# Substitutions in a minibinder against a bacterial ABM domain-containing protein

Target, an ABM domain-containing protein: MIHTTTVTLAPADVLARAQQFFADRVPHAAAFVEKSGPTFLTLRGQGGEEVVFGVWTDSENGVTRVRASTLFFDQAIDRFFSTLPLASQVEVA

Starting binder and first template: SALERAKSDVRDVFADTFDRLVAAGDRLTKAEVLATFREVARGRPHAREMVEMFEEVLDEFGLKEFSNEDIFDALMEFFRRMYARLEAEAAAAQ

All structures and binding effects here come from computation, not measurement.

## 1. N68→H

True or false: the binder with N68→H is predicted to outperform the template. False, the two roughly tie. On binder helix 4, N68 rests against target W56. Histidine keeps that contact and adds a hydrogen bond to it, but binder K7 now lies near the like-charged target R44, possibly offsetting the gain. N68 stays.

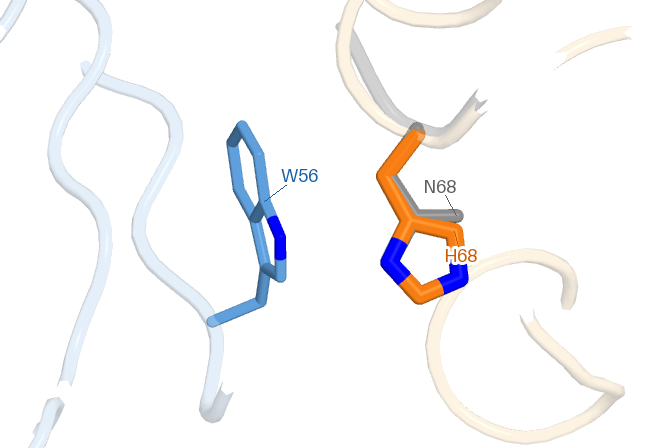
N68→H beside target W56, with the old side chain gray, the new one orange and the target blue. Dashes in these pictures mark polar contacts in a single prediction; some don't hold up in repeat predictions, and the text doesn't count them.

## 2. N68→W

Is complex formation predicted to be favoured or disfavoured by N68→W? Strongly disfavoured. Where asparagine sat against target W56, tryptophan leaves the binder without a reliably modelled placement. Its double ring may be too bulky here.

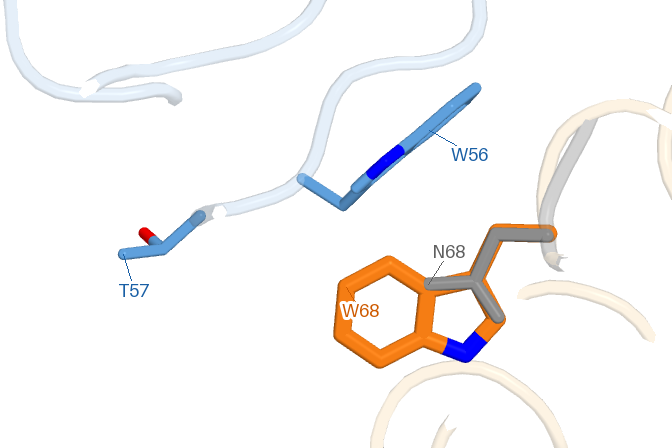
N68→W with target W56 and T57.

## 3. V40→Q

Is the interaction likely to be reinforced by V40→Q? Yes, it is predicted to be stronger. Neither residue at this helix 2 position makes steady contact with the target. Elsewhere, binder Y83 gains packing against target R44, and binder F79 loses its packing against target E50. These shifts do not clearly explain the improvement. This design becomes the template.

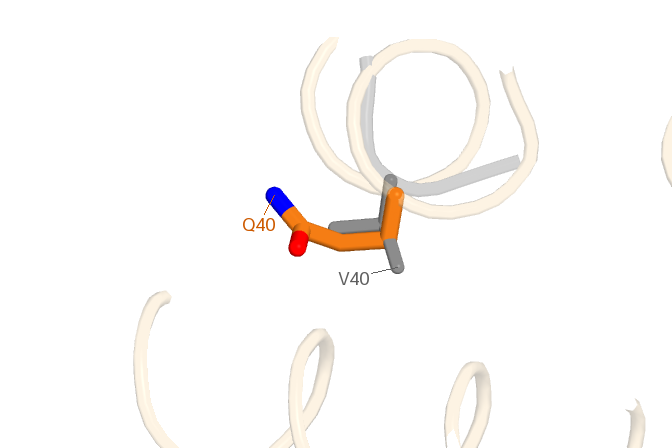
V40→Q, with no target residue near enough to draw.

## 4. F18→Y

Is F18→Y likely to strengthen binding? No, predicted binding is far weaker. On helix 1, F18 lies against target T39, G54 and W56, whereas tyrosine yields no dependable model of the complex. The added hydroxyl at the ring's tip may lack room or a hydrogen-bond partner.

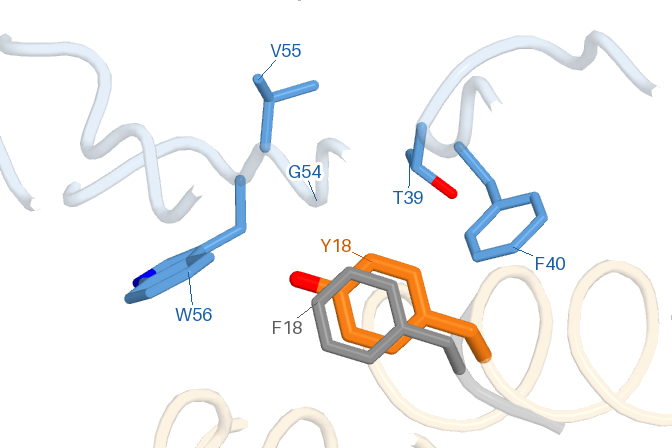
F18→Y among target T39, F40, G54 and W56.

## 5. F72→E

True or false: F72→E is expected to bind better than the template. False, it does far worse. From helix 4, F72 covers target strand residues V52, F53, G54, R67 and S69. With glutamate, no convincing bound arrangement emerges, probably because a charge that is costly to bury replaces a broad nonpolar ring.

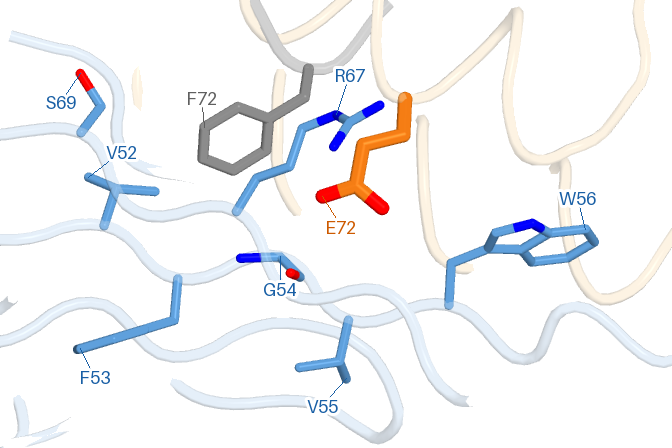
F72→E facing target V52, F53, G54, R67 and S69.

## 6. M76→W

Does M76→W favour or disfavour the modelled complex? It disfavours it. On helix 4, M76 touches target V52 and S69, and tryptophan also reaches target I2, T70 and L71. New salt bridges form elsewhere, but binder R11 loses packing against target E34 and K35, and binder R80 loses its salt bridge to target E50. The larger ring may unsettle the surrounding fit.

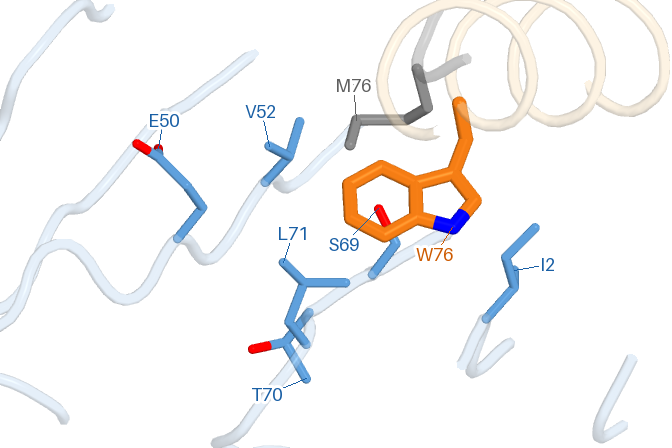
M76→W with target I2, V52, S69, T70 and L71.

## 7. F79→G

Should F79→G be expected to reinforce the interaction? No, it is predicted to undermine it severely. In this template, F79 on helix 4 only grazes target E34, T42, R44 and V52. Glycine holds no lasting contact, while binder R80 loses its salt bridge to target E50 and binder Y83 leaves target R44. Removing the side chain may loosen the helix, since glycine is a poor helix former.

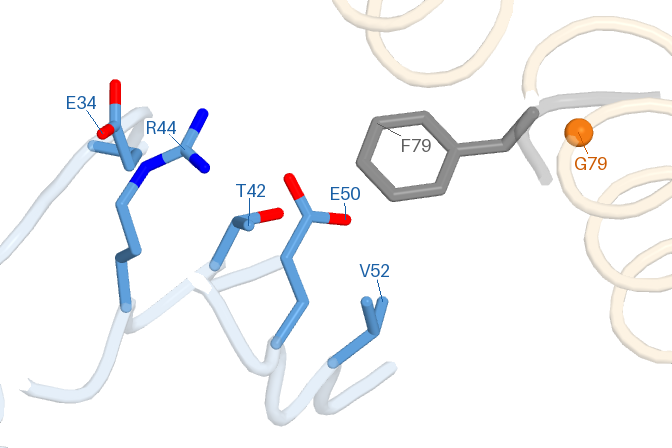
F79→G near target E34, T42, R44, E50 and V52.

## 8. E69→Q

Is E69→Q likely to tighten binding? No, the prediction is weaker binding. On helix 4, E69 lies against target W56 and R67 and forms a salt bridge with the arginine. Glutamine preserves the packing but offers only a neutral hydrogen bond, suggesting that the charge matters. The bridge from binder R80 to target E50 also disappears.

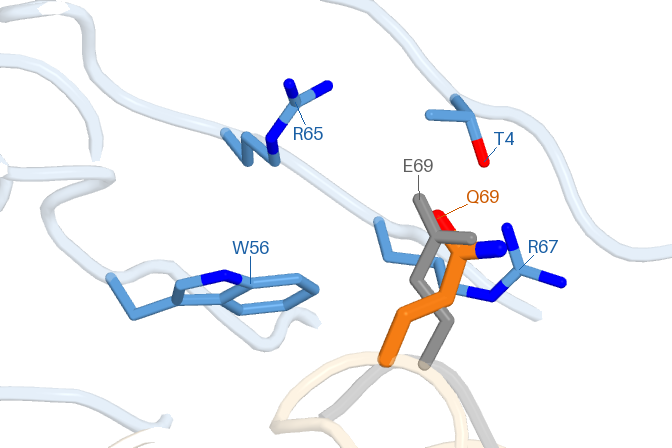
E69→Q beside target W56, R65 and R67.

## 9. D73→E

True or false: D73→E beats the template in predicted binding. False, it falls far behind. On helix 4, D73 forms a salt bridge with target R67. Glutamate has the same charge but is one carbon longer, and it touches target I2 instead. Binder F72 also loses target S69, and binder R80 its bridge to target E50. Reach seems to matter along with charge.

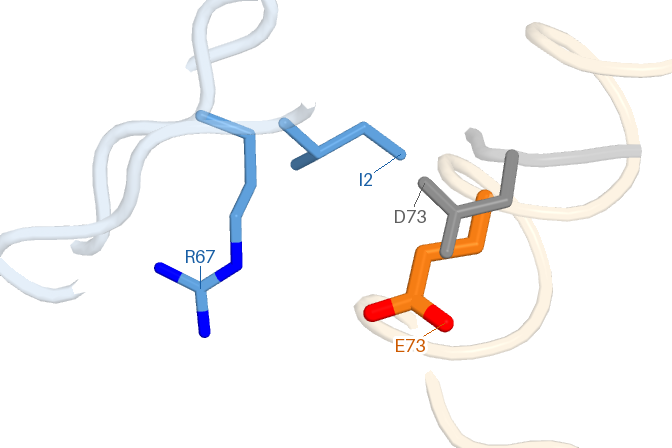
D73→E with target I2 and R67.

## 10. A15→N

Is association expected to be favoured or disfavoured by A15→N? Disfavoured. Both residues at this helix 1 position sit against target K35 and F40, so the contacts do not explain the loss. A snug site may suit the small, helix-friendly alanine better than a polar amide.

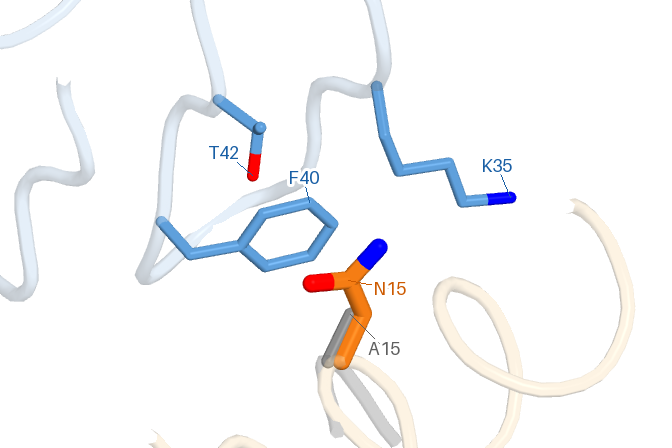
A15→N near target K35, F40 and T42.

## 11. F18→W

Is F18→W likely to reinforce the interaction? No, predicted binding is about the same. Tryptophan keeps the contacts with target T39, G54 and W56, adds target F40, and hydrogen-bonds to the target backbone at T39. The site apparently accepts a larger aromatic of this shape without rewarding it. The template keeps F18.

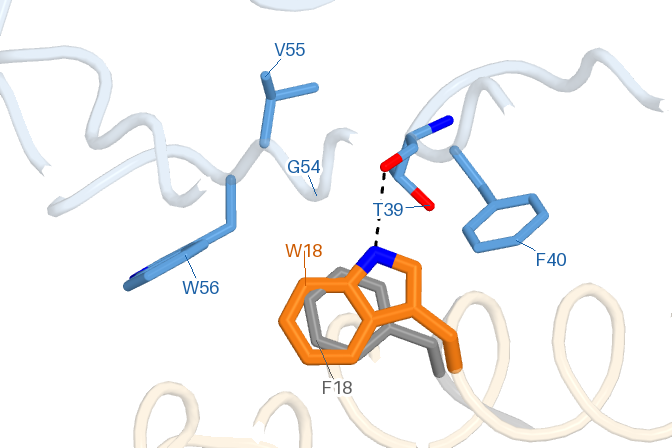
F18→W among target T39, F40, G54 and W56.

## 12. M76→I

Is M76→I likely to strengthen binding? No, it is predicted to weaken it. Isoleucine meets target V52 and S69 just as methionine does, so the contacts give no clear cause. Together with the tryptophan result, this suggests that a flexible, unbranched chain fits best.

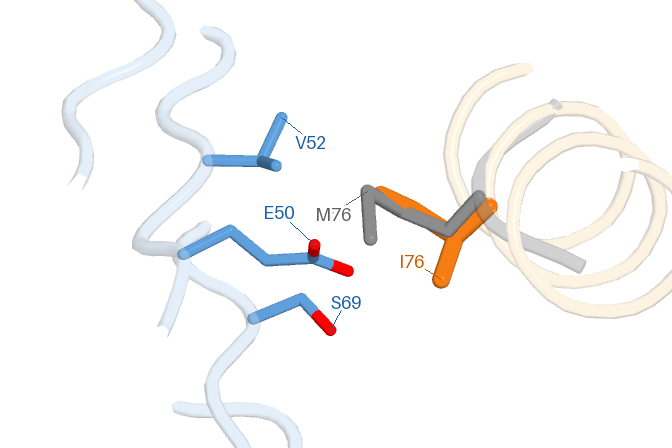
M76→I with target E50, V52 and S69.

## 13. R80→N

True or false: R80→N is computed to bind better than the template. False, it underperforms. On helix 4, R80 makes a salt bridge to target E50 and a hydrogen bond to target S69. Asparagine keeps neither, presumably because it is short and uncharged.

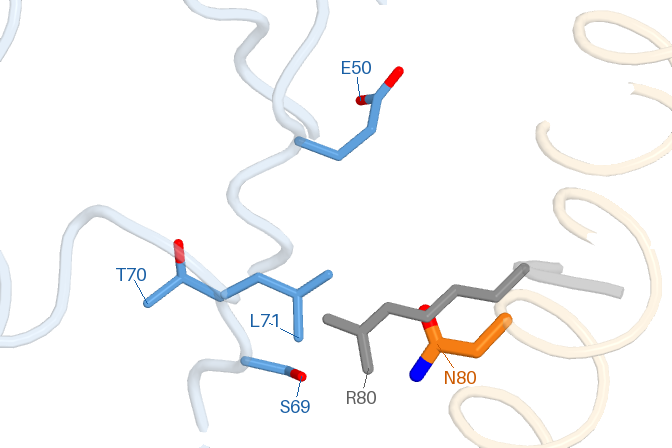
R80→N near target E50, S69 and L71.

## 14. D73→Y

Does the prediction favour or disfavour complex formation with D73→Y? It disfavours it. Like glutamate, tyrosine trades the salt bridge with target R67 for contact with target I2. Salt bridges also shift elsewhere, but both designs point to the value of pairing aspartate with that arginine.

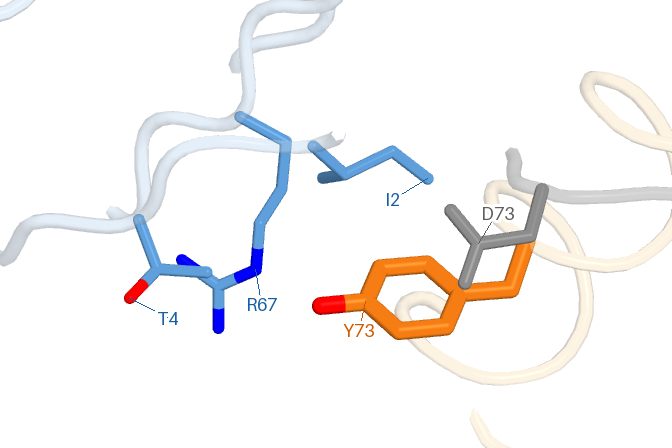
D73→Y with target I2, T4 and R67.

## 15. F14→Q

Is the interaction likely to be reinforced by F14→Q? Yes, and the predicted gain is large. On helix 1, F14 touches target F40 and V52, while glutamine keeps only F40. Binder F18 now reaches target F40 too, and binder D16 forms a salt bridge with target K35, although binder R11 and Y83 lose some packing. The slimmer side chain may let helix 1 settle better. This design, which also carries V40→Q, becomes the template.

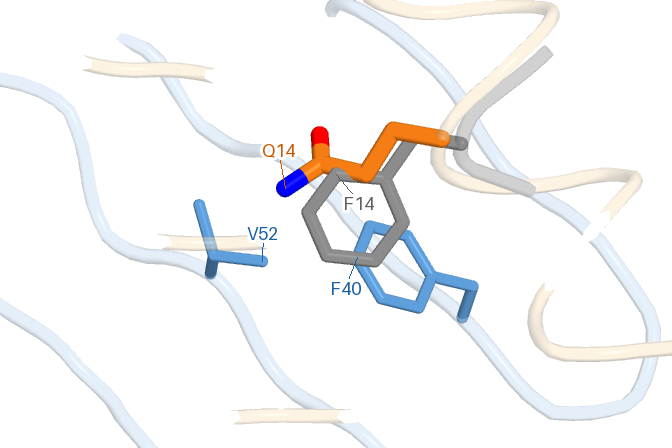
F14→Q beside target F40 and V52.

## 16. N68→H

Is N68→H likely to strengthen binding in the current template? No, modelled binding weakens. Histidine rests against target W56 as asparagine does, but without the hydrogen bond seen in design 1. That absence may explain why a previously neutral substitution now carries a cost.

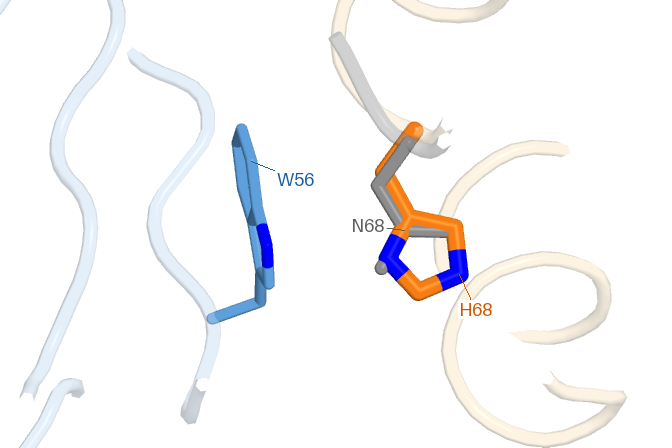
N68→H next to target W56.

## 17. F79→K

True or false: F79→K is predicted to outperform the template. True, it does. Here F79 lies against the acidic target E50, and lysine turns that contact into a salt bridge, plausibly a better chemical match. Binder E4 and R11 gain bridges to target R44 and E50 respectively, and binder D19 hydrogen-bonds to the backbone of target F40. Binder R80 lets go of target S69 and L71. The substitution is kept.

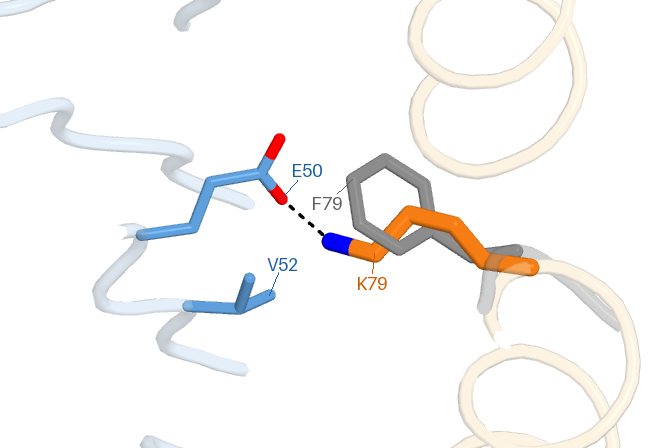
F79→K with target E50 and V52.

## What this target wants from a binder

The best design combines F14→Q + V40→Q + F79→K and is predicted to bind far better than the start, with a confidently modelled interface.

Its sequence is: SALERAKSDVRDVQADTFDRLVAAGDRLTKAEVLATFREQARGRPHAREMVEMFEEVLDEFGLKEFSNEDIFDALMEFKRRMYARLEAEAAAAQ

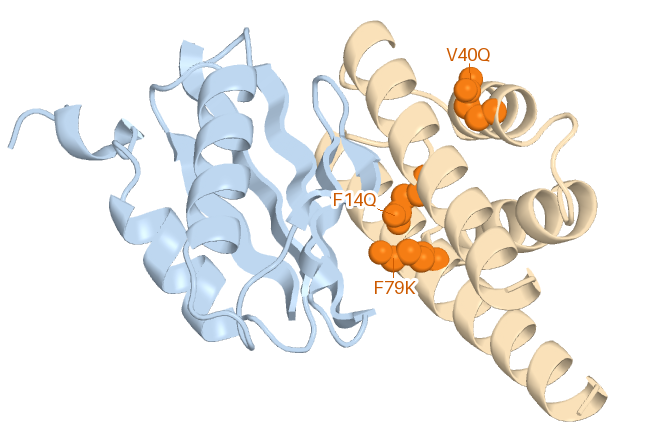
The final complex, with the target pale blue, the binder pale orange and the side chains changed from the start as orange spheres.

The predictions favour a nonpolar core presented by binder helices 1 and 4. It has phenylalanine at 72 across the target's strands, phenylalanine or tryptophan at 18 against target W56, small alanine at 15 and flexible methionine at 76. Glutamine is preferred to phenylalanine at binder position 14 and, for unclear reasons, to valine at 40, away from the interface.

Around that core they favour complementary charges: binder D73 and E69 toward target R67 and R65, binder D12 and D16 toward target K35, and binder R11 and K79 toward target E50. Binder R80 beats asparagine in an earlier template, though it is not part of the final interface.

They argue against giving the binder tyrosine at 18, glutamate at 72, longer side chains at 73, a neutral amide at 69, bulky or branched residues at 76, glycine at 79 or rings in place of N68. Extra contacts alone do not ensure better predicted binding.